An antibody Fv against an actinomycete cupin

The starting design is an antibody Fv that lies across several strands and adjoining loops of its target, a cupin from Actinomycetes. All structures and binding outcomes here are computed predictions, and none comes from an assay.

Target sequence: MTDIDVIAREHLSAAGSATHGRSAAMVAQDGPLRQTVLALRAGSVLGEHNAPLAASIYVLEGSVTVVSASGRLVVNENQLEIIPQERHSVEANEDSVFLLTAVTETHLDSGSSKA

Starting design: VH: EVQLVESGGGLVQPGRSLRLSCTASGFTLSDFDMDWVRQAPGKGLEWVAEIGKLSGDSHTEYAESVKGRFTISRDDSKSIVYLQMNSLRTEDTALYYCTRPLGKGRSSKGKLYKDVWGKGTTVTVSS VL: DIQMTQSPSSVSASVGDRVTITCRASQSIFKNLNWYQQKPGKAPKLLIYKASTLESGVPSRFSGSGSGTDFTLTISSLQPEDFASYFCQQGQRTPWTFGGGTKVEME

A model of the two together, with the target as the first chain:
Amino acid sequence: MTDIDVIAREHLSAAGSATHGRSAAMVAQDGPLRQTVLALRAGSVLGEHNAPLAASIYVLEGSVTVVSASGRLVVNENQLEIIPQERHSVEANEDSVFLLTAVTETHLDSGSSKA
Amino acid sequence: EVQLVESGGGLVQPGRSLRLSCTASGFTLSDFDMDWVRQAPGKGLEWVAEIGKLSGDSHTEYAESVKGRFTISRDDSKSIVYLQMNSLRTEDTALYYCTRPLGKGRSSKGKLYKDVWGKGTTVTVSS
Amino acid sequence: DIQMTQSPSSVSASVGDRVTITCRASQSIFKNLNWYQQKPGKAPKLLIYKASTLESGVPSRFSGSGSGTDFTLTISSLQPEDFASYFCQQGQRTPWTFGGGTKVEME
């Protein structure tokens, strides 16, 4: 059992002092399911990434903008949004912490990878 | 004092080009997303373009009405944002504002930076 | 694109009147709505963001409410300096679209 409030608070503090303004921890992994808590200092960016098979973002505190070829989408505290299957980045509009949930490619992981 | 001062407007013929400049003072331009918003005579406000604060990999977005014709850019060392306007049309006639939108800057400790607008520069596209 | 429909397009009012302006989004924008005031010959000035939060220095007679698709700006007791145009703008997703505006003018 993971206390998300504790992890979020710790990573918000760590992001505030980090050189690149971010801090992250994977908080759950069950096969292809991955959940990561990420904190970003205001104005910091989680850079462009390839889209996983499926993903969502849930903002625990603050406000972020998801940036992709589809445009910019604001996601605020306590909002959950599906991330489209395209390259995207996440920009912090204010000091923020969010839960990324991703489903990875199952056929690549189906052989009981060491994870 | 935080200020935005637009320049470069004027009267031009359709099909010609014009470059607007927005000079920022009182803040570090590289920390902020910056926008252009226009207002045609007697009309409402229309968002035109945005440039993100990420140097080297800056994200730009455009209103559909100007996509392919206008280019937003920035020179953070000079504290200037540009709007290059090519293939101008009569419907581009407007007062063009440079803006620093609320909450779109690098802040520390949760500070929200205030919304800032320049006074605008007038572009008239006419034969 | 998210369309913003603002009404009325104009209102005639007297000092002391309560003025209500509405803004409707074509799809949910949650609370991502801004209100601007624009006086003739001047740049717009932000009054309210996130539907109901007053920008610093904005008098308390201004208030905003709503969420989802329906939003309201209220001036509780109109003052001489409040005769102006008012615009809503959605901040949910690009393009950042504006409402058509409401001109508040002296009766």

Binder residues carry H: or L: for the heavy or light chain and are numbered sequentially along each; unprefixed residues are the target's. At the centre is R72, which forms salt bridges with H:D33 and H:E50 and is surrounded by H:H59, H:E61, L:T94 and L:W96. CDR-L3 runs along the same strand, with L:Q92 and L:T94 bonding backbone to backbone with V74 and R72. Further out, H:K53 pairs with E91, L:K50 pairs with E94, and L:N32 hydrogen-bonds to N76. This design is our first lead.

1. The first candidate combines H:K53H and L:W96D. The lysine lies against G43 besides pairing with E91, and the tryptophan covers R72 and V74. Versus the current lead, this is predicted to be a much weaker binder. No reliable pose emerges, plausibly because a salt bridge and a broad aromatic surface are given up together.

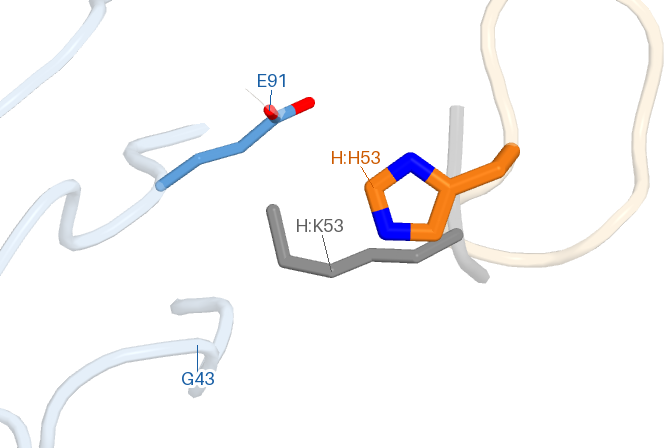
H:K53H near G43 and E91, with the old side chain gray, the new one orange and target residues blue. These views use one predicted model apiece and draw its polar contacts as dashes; the description keeps to bonds found in a majority of the models.

2. Next come H:S107F and L:F30Y. The serine grazes R41, A42 and D95, and the phenylalanine just reaches Q79. Given these substitutions, the Fv is expected to bind worse. Its placement is uncertain, and such light original contacts do little to explain the loss.

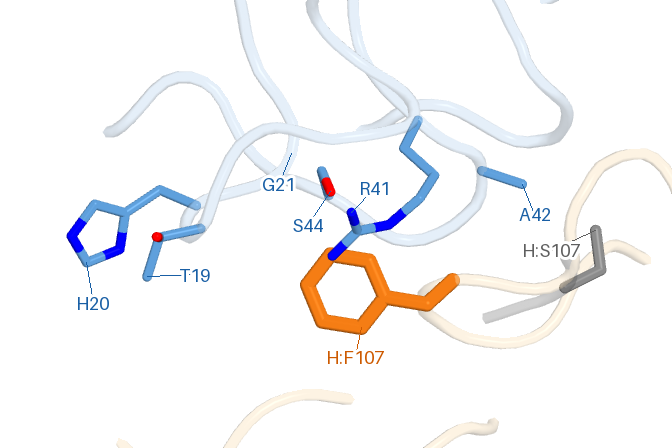
H:S107F, with the variant laid onto the earlier pose, beside T19, H20, G21, R41, A42 and S44.

3. H:G105P replaces a CDR-H3 glycine that brushes A42, G43 and N93, while L:N32D alters the partner of N76. In the computational screen, the pair is predicted to strengthen binding, and this becomes the current lead. The aspartate keeps the N76 hydrogen bond, L:K50 adds another, and H:K104 now rests on E94, clear of the like charge of R72. Proline itself touches little, so it may help by shaping the loop, though its share cannot be separated.

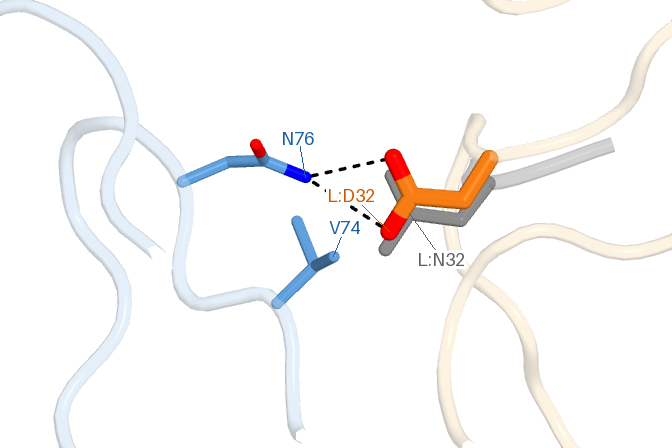
L:N32D with V74 and N76.

4. This candidate carries H:D33I, H:G52A and L:D32L. H:D33 pairs with R72 while sitting near the acidic E91, H:G52 skims R72, and L:D32 bonds to N76. Predicted recognition of the target is far poorer. There is no dependable pose to inspect, but hydrocarbon side chains cannot replace either polar interaction, which may be the cost.

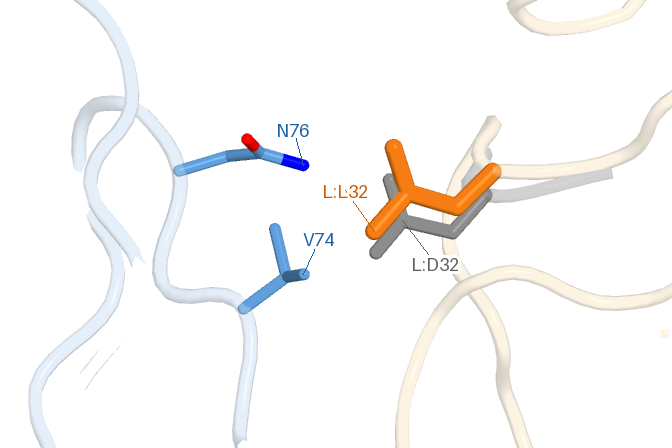
L:D32L with V74 and N76.

5. Two of those positions change again, as H:G52Y at the edge of R72 and L:D32T at the hydrogen bond to N76. The computed outcome is a steep decline in binding. The complex cannot be placed with confidence. Tyrosine may not fit where glycine did, and branched threonine may be poorly shaped to reach N76.

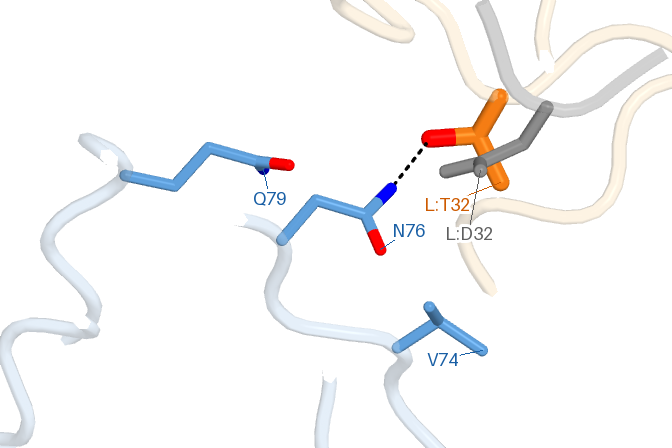
L:D32T with V74, N76 and Q79.

6. H:K104S is paired with L:D32Q. The lysine lies against A42 and E94 and makes a backbone hydrogen bond with G43; the aspartate holds N76. Compared with the current lead, this is modelled as the weaker binder. Glutamine retains the N76 bond and adds contact with V74, but serine keeps only A42. H:R106 also leaves G43, and L:K50 trades N76 for E94. A loosened CDR-H3 is a reasonable explanation.

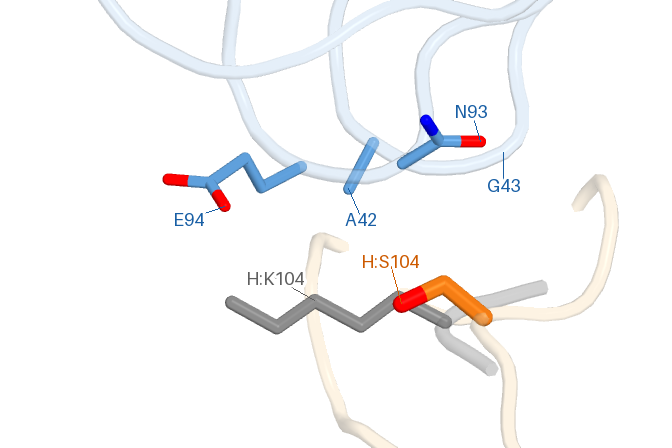
H:K104S with A42, G43, N93 and E94.

7. H:R106G removes an arginine that rests on G43 and S44 close to R41, and L:G91L adds a side chain where glycine grazes V74. With both, the Fv is predicted to bind better, and they are carried forward. Each new residue touches the target only lightly; H:E61 gains contact with R72, while H:K104 loses E94. Relief of repulsion from R41 seems likely, although the leucine may contribute.

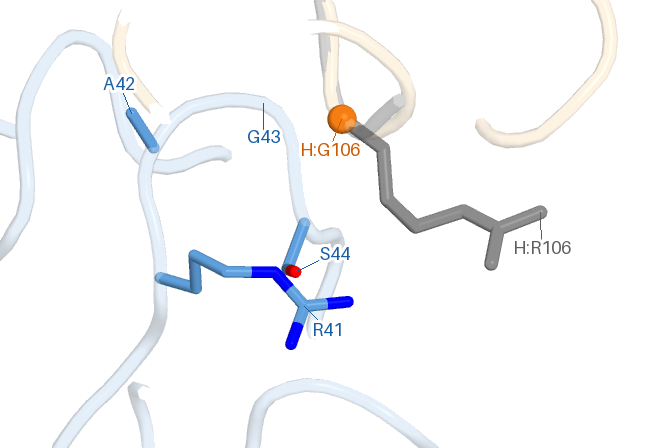
H:R106G with R41, A42, G43 and S44.

8. H:S55A, H:K104F and H:S108G arrive together. H:S55 brushes G43 and V45, H:K104 contacts A42 and the G43 backbone, and H:S108 has no steady partner. The screen predicts stronger binding, making this the current lead. Alanine settles on V45, phenylalanine spreads over A42, N93 and E94 without the G43 bond, and the glycine backbone hydrogen-bonds to R41. Any of these could help: a methyl suits valine, a ring offers broad packing, and glycine frees the backbone to turn.

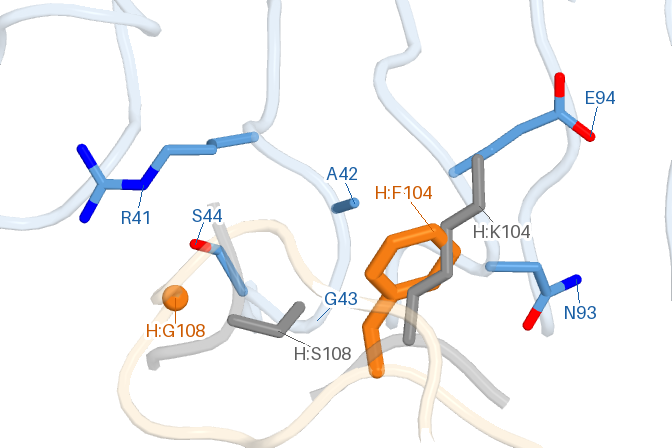
H:K104F and H:S108G with R41, A42, G43, S44, N93 and E94.

9. In CDR-L3, L:L91I changes a residue that scarcely meets V74, and L:R93N one that lies along L73. Modelled recognition is much poorer. The Fv adopts a different pose, with asparagine bonding to T19 and the S17 backbone and isoleucine making no lasting contact. Losing the L73 packing, or adding a β-branch nearby, may unsettle the pairing with the target strand.

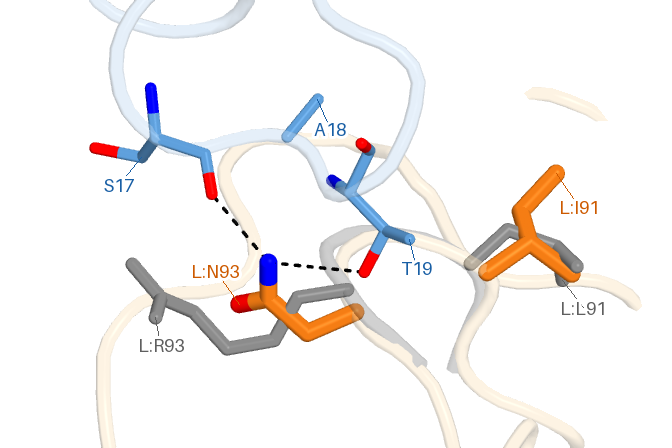
L:R93N and L:L91I, with the old binder laid onto the new pose, beside S17, A18 and T19.

10. In CDR-H2, the substitutions are H:A55F, where alanine sits on V45, and H:G56S, where glycine skims V45 and E91. The expected result is a large drop in binding. Phenylalanine lies instead against G47, E48, H49, R87 and H88, serine finds no steady partner, and H:L54 picks up V67, S68 and H88. Meanwhile H:K53 loses its bond to G43, H:E61 its packing on R72, and H:G108 its bond to R41. The ring appears to find room at the expense of the existing interface.

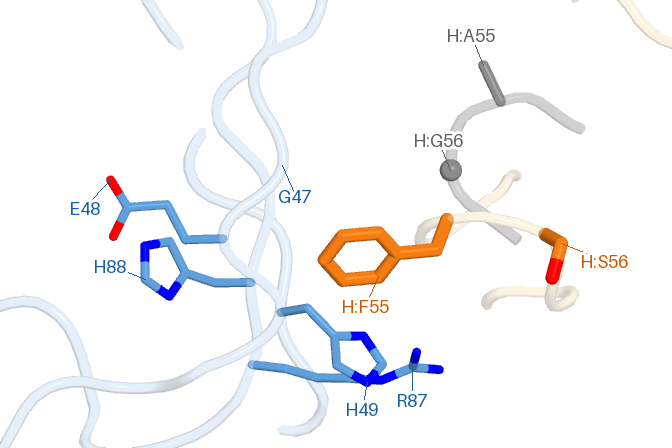
H:A55F and H:G56S, with the old binder laid onto the new pose, beside G47, E48, H49, R87 and H88.

11. This candidate combines H:G108S, L:F30Y and L:Q92F. The glycine backbone bonds to R41, L:F30 rests on Q79, and L:Q92 pairs with the V74 backbone. Against the current lead, it is predicted to be far weaker at binding. No convincing pose is found. Either backbone interaction could be disturbed, but no single substitution can be blamed.

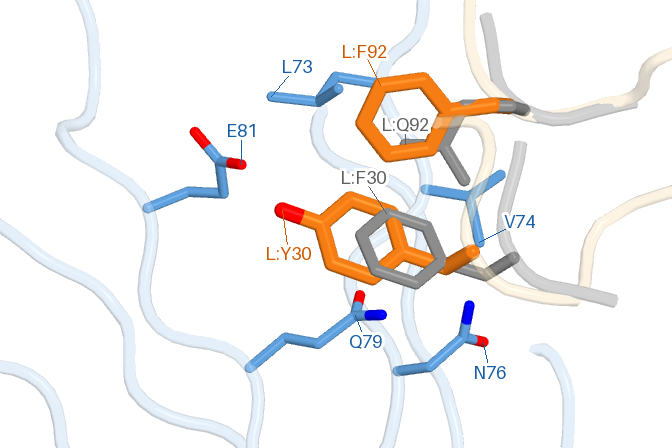
L:Q92F and L:F30Y with L73, V74, N76, Q79 and E81.

12. H:H59N replaces a histidine lying on V67, and H:G106N a glycine just touching G43. So altered, the Fv is expected to bind less well. H:N59 makes no stable contact, and H:N106 only brushes G43, S44 and V45. H:A55 leaves V45, though H:E50 gains packing on R72 and H:S58 on S68. These gains apparently do not repay the packing lost at the two valines.

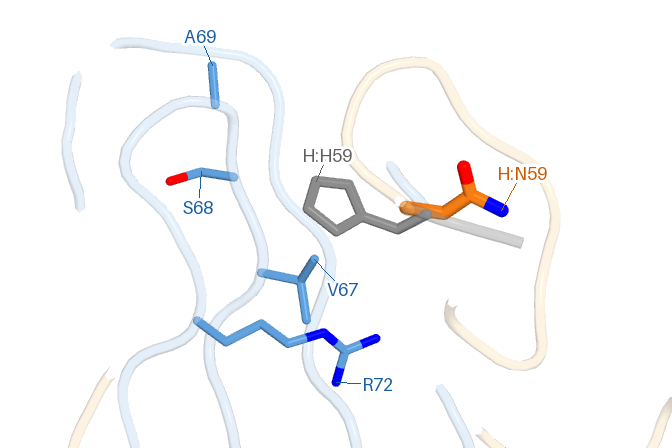
H:H59N with V67, S68, A69 and R72.

13. H:S107D and L:T94E introduce acids near arginines. The serine grazes R41, while the threonine sits against R72 and hydrogen-bonds to its backbone. The calculation predicts greatly weakened binding. It offers no trustworthy pose, but threonine's close fit to the R72 backbone may matter more than an added opposite charge.

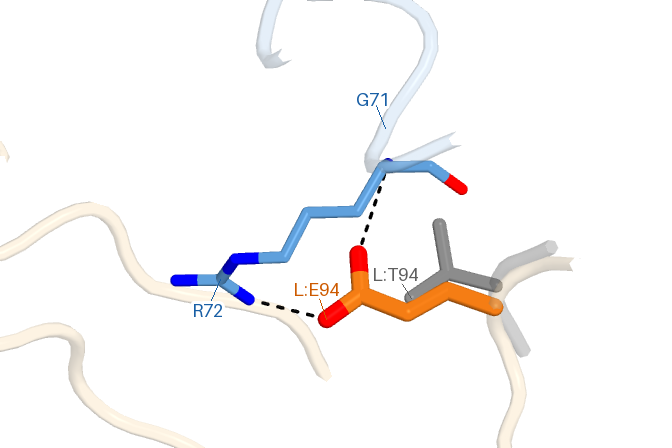
L:T94E with G71 and R72.

14. H:G108A, L:R93I and L:W96H change, respectively, a backbone partner of R41, the residue lying along L73 and the ring against R72. Recognition is predicted to be far poorer. The binding mode is unresolved. As in the first candidate, losing the tryptophan is a plausible cause, though it is never replaced alone.

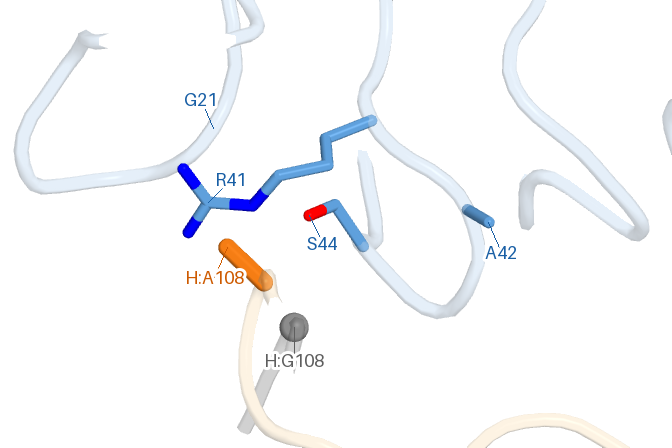
H:G108A, with the variant laid onto the earlier pose, beside G21, R41, A42 and S44.

15. Here H:S107R, at a glancing contact with R41, accompanies L:Q92F, at the backbone pairing with V74. The modelled outcome is a sharp decline in binding. Again no pose is secure. Arginine could repel R41, and L:Q92F is suspect because both candidates carrying it fare badly.

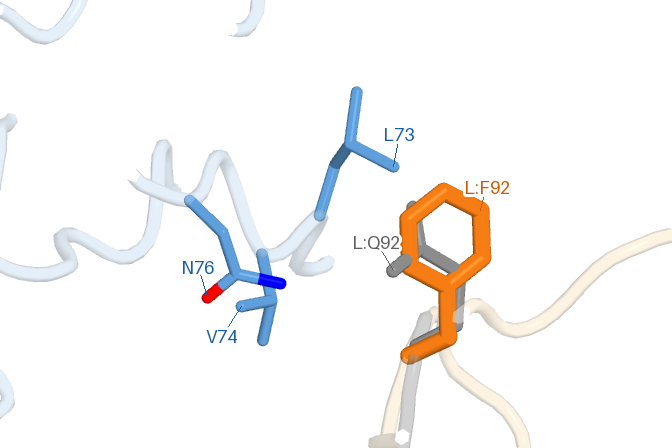
L:Q92F with L73, V74 and N76.

16. H:H59L and H:G106L put leucine in place of the histidine on V67 and the glycine grazing G43. Relative to the current lead, this is expected to be a weaker binder. H:L59 has no steady contact, and H:L106 only skims V45. Neighbours rearrange: H:K53 swaps the G43 backbone for E91, H:L54 takes over V45 from H:A55, and H:E61 leaves R72 for the G71 backbone. Since polar and nonpolar pairs both lose ground, histidine's shape or glycine's small size may be what counts.

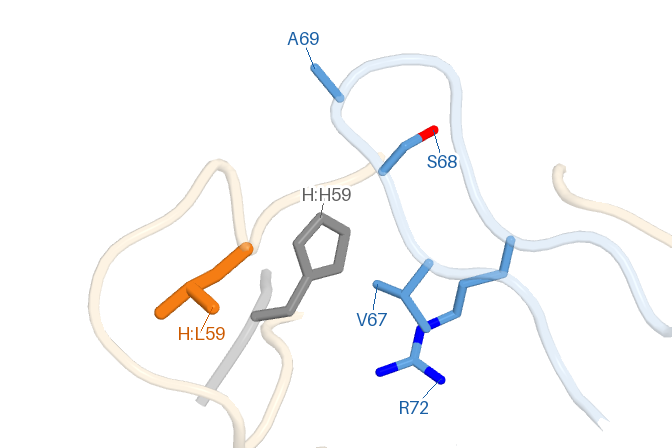
H:H59L with V67, S68, A69 and R72.

17. H:F104Y adds a hydroxyl to the ring covering A42, N93 and E94, and L:D32N restores the original partner of N76. With this pair, the Fv is predicted to bind better, and it becomes the current lead. Tyrosine keeps A42 and N93, and asparagine still bonds to N76. L:K50 regains its salt bridge with E94, while L:Q92 adds hydrogen bonds to N76 and the V74 backbone. Removing the aspartate's charge may free L:K50, or the ring may leave E94 more accessible.

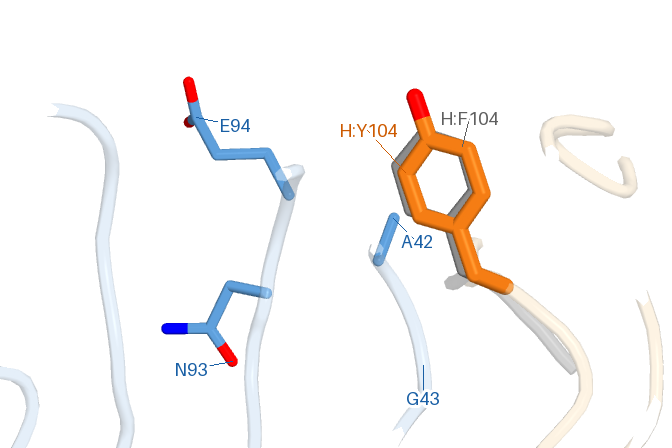
H:F104Y with A42, G43, N93 and E94.

That last candidate is the best overall and is predicted to bind far better than the start, with a confidently modelled interface. Its net substitutions are H:S55A, H:K104Y, H:G105P, H:R106G, H:S108G and L:G91L.

Final design: VH: EVQLVESGGGLVQPGRSLRLSCTASGFTLSDFDMDWVRQAPGKGLEWVAEIGKLAGDSHTEYAESVKGRFTISRDDSKSIVYLQMNSLRTEDTALYYCTRPLGYPGSGKGKLYKDVWGKGTTVTVSS VL: DIQMTQSPSSVSASVGDRVTITCRASQSIFKNLNWYQQKPGKAPKLLIYKASTLESGVPSRFSGSGSGTDFTLTISSLQPEDFASYFCQQLQRTPWTFGGGTKVEME

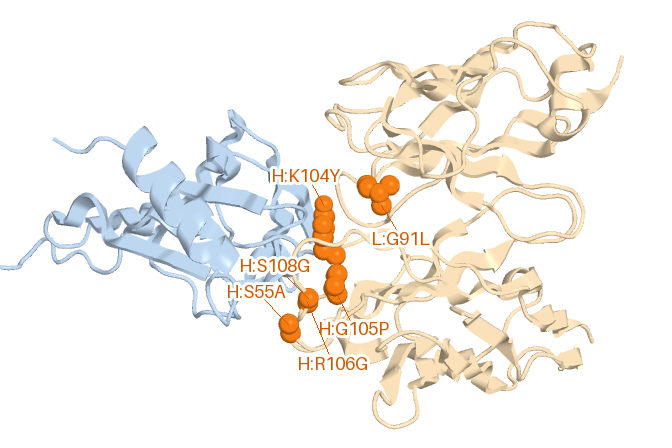
The whole final complex, with the target pale blue, the binder pale orange and side chains that differ from the start as orange spheres.

The predictions favor a binder that holds the strand from R72 to V74 by its backbone and encloses the R72 side chain. That means keeping L:Q92 and L:T94 for hydrogen bonds, the long L:R93 against L73, aromatic L:W96 and H:E61 against R72, and acidic H:E50 for its charge. Alongside, N76 suits asparagine or aspartate at L:32, and E94 suits lysine at L:50.

On the heavy chain, they favor an aromatic ring at H:104 over A42 and N93, proline at H:105, glycines at H:106 and H:108, a small nonpolar residue at H:55 against V45, and histidine at H:59 against V67, with H:K53 retained for the G43 backbone. They argue against extra positive charge near R41, bulk at H:52 or H:55, and disturbing the CDR-L3 contacts, even with an acid that looks complementary to R72. Because every candidate changes several residues at once, these preferences are inferences from combinations.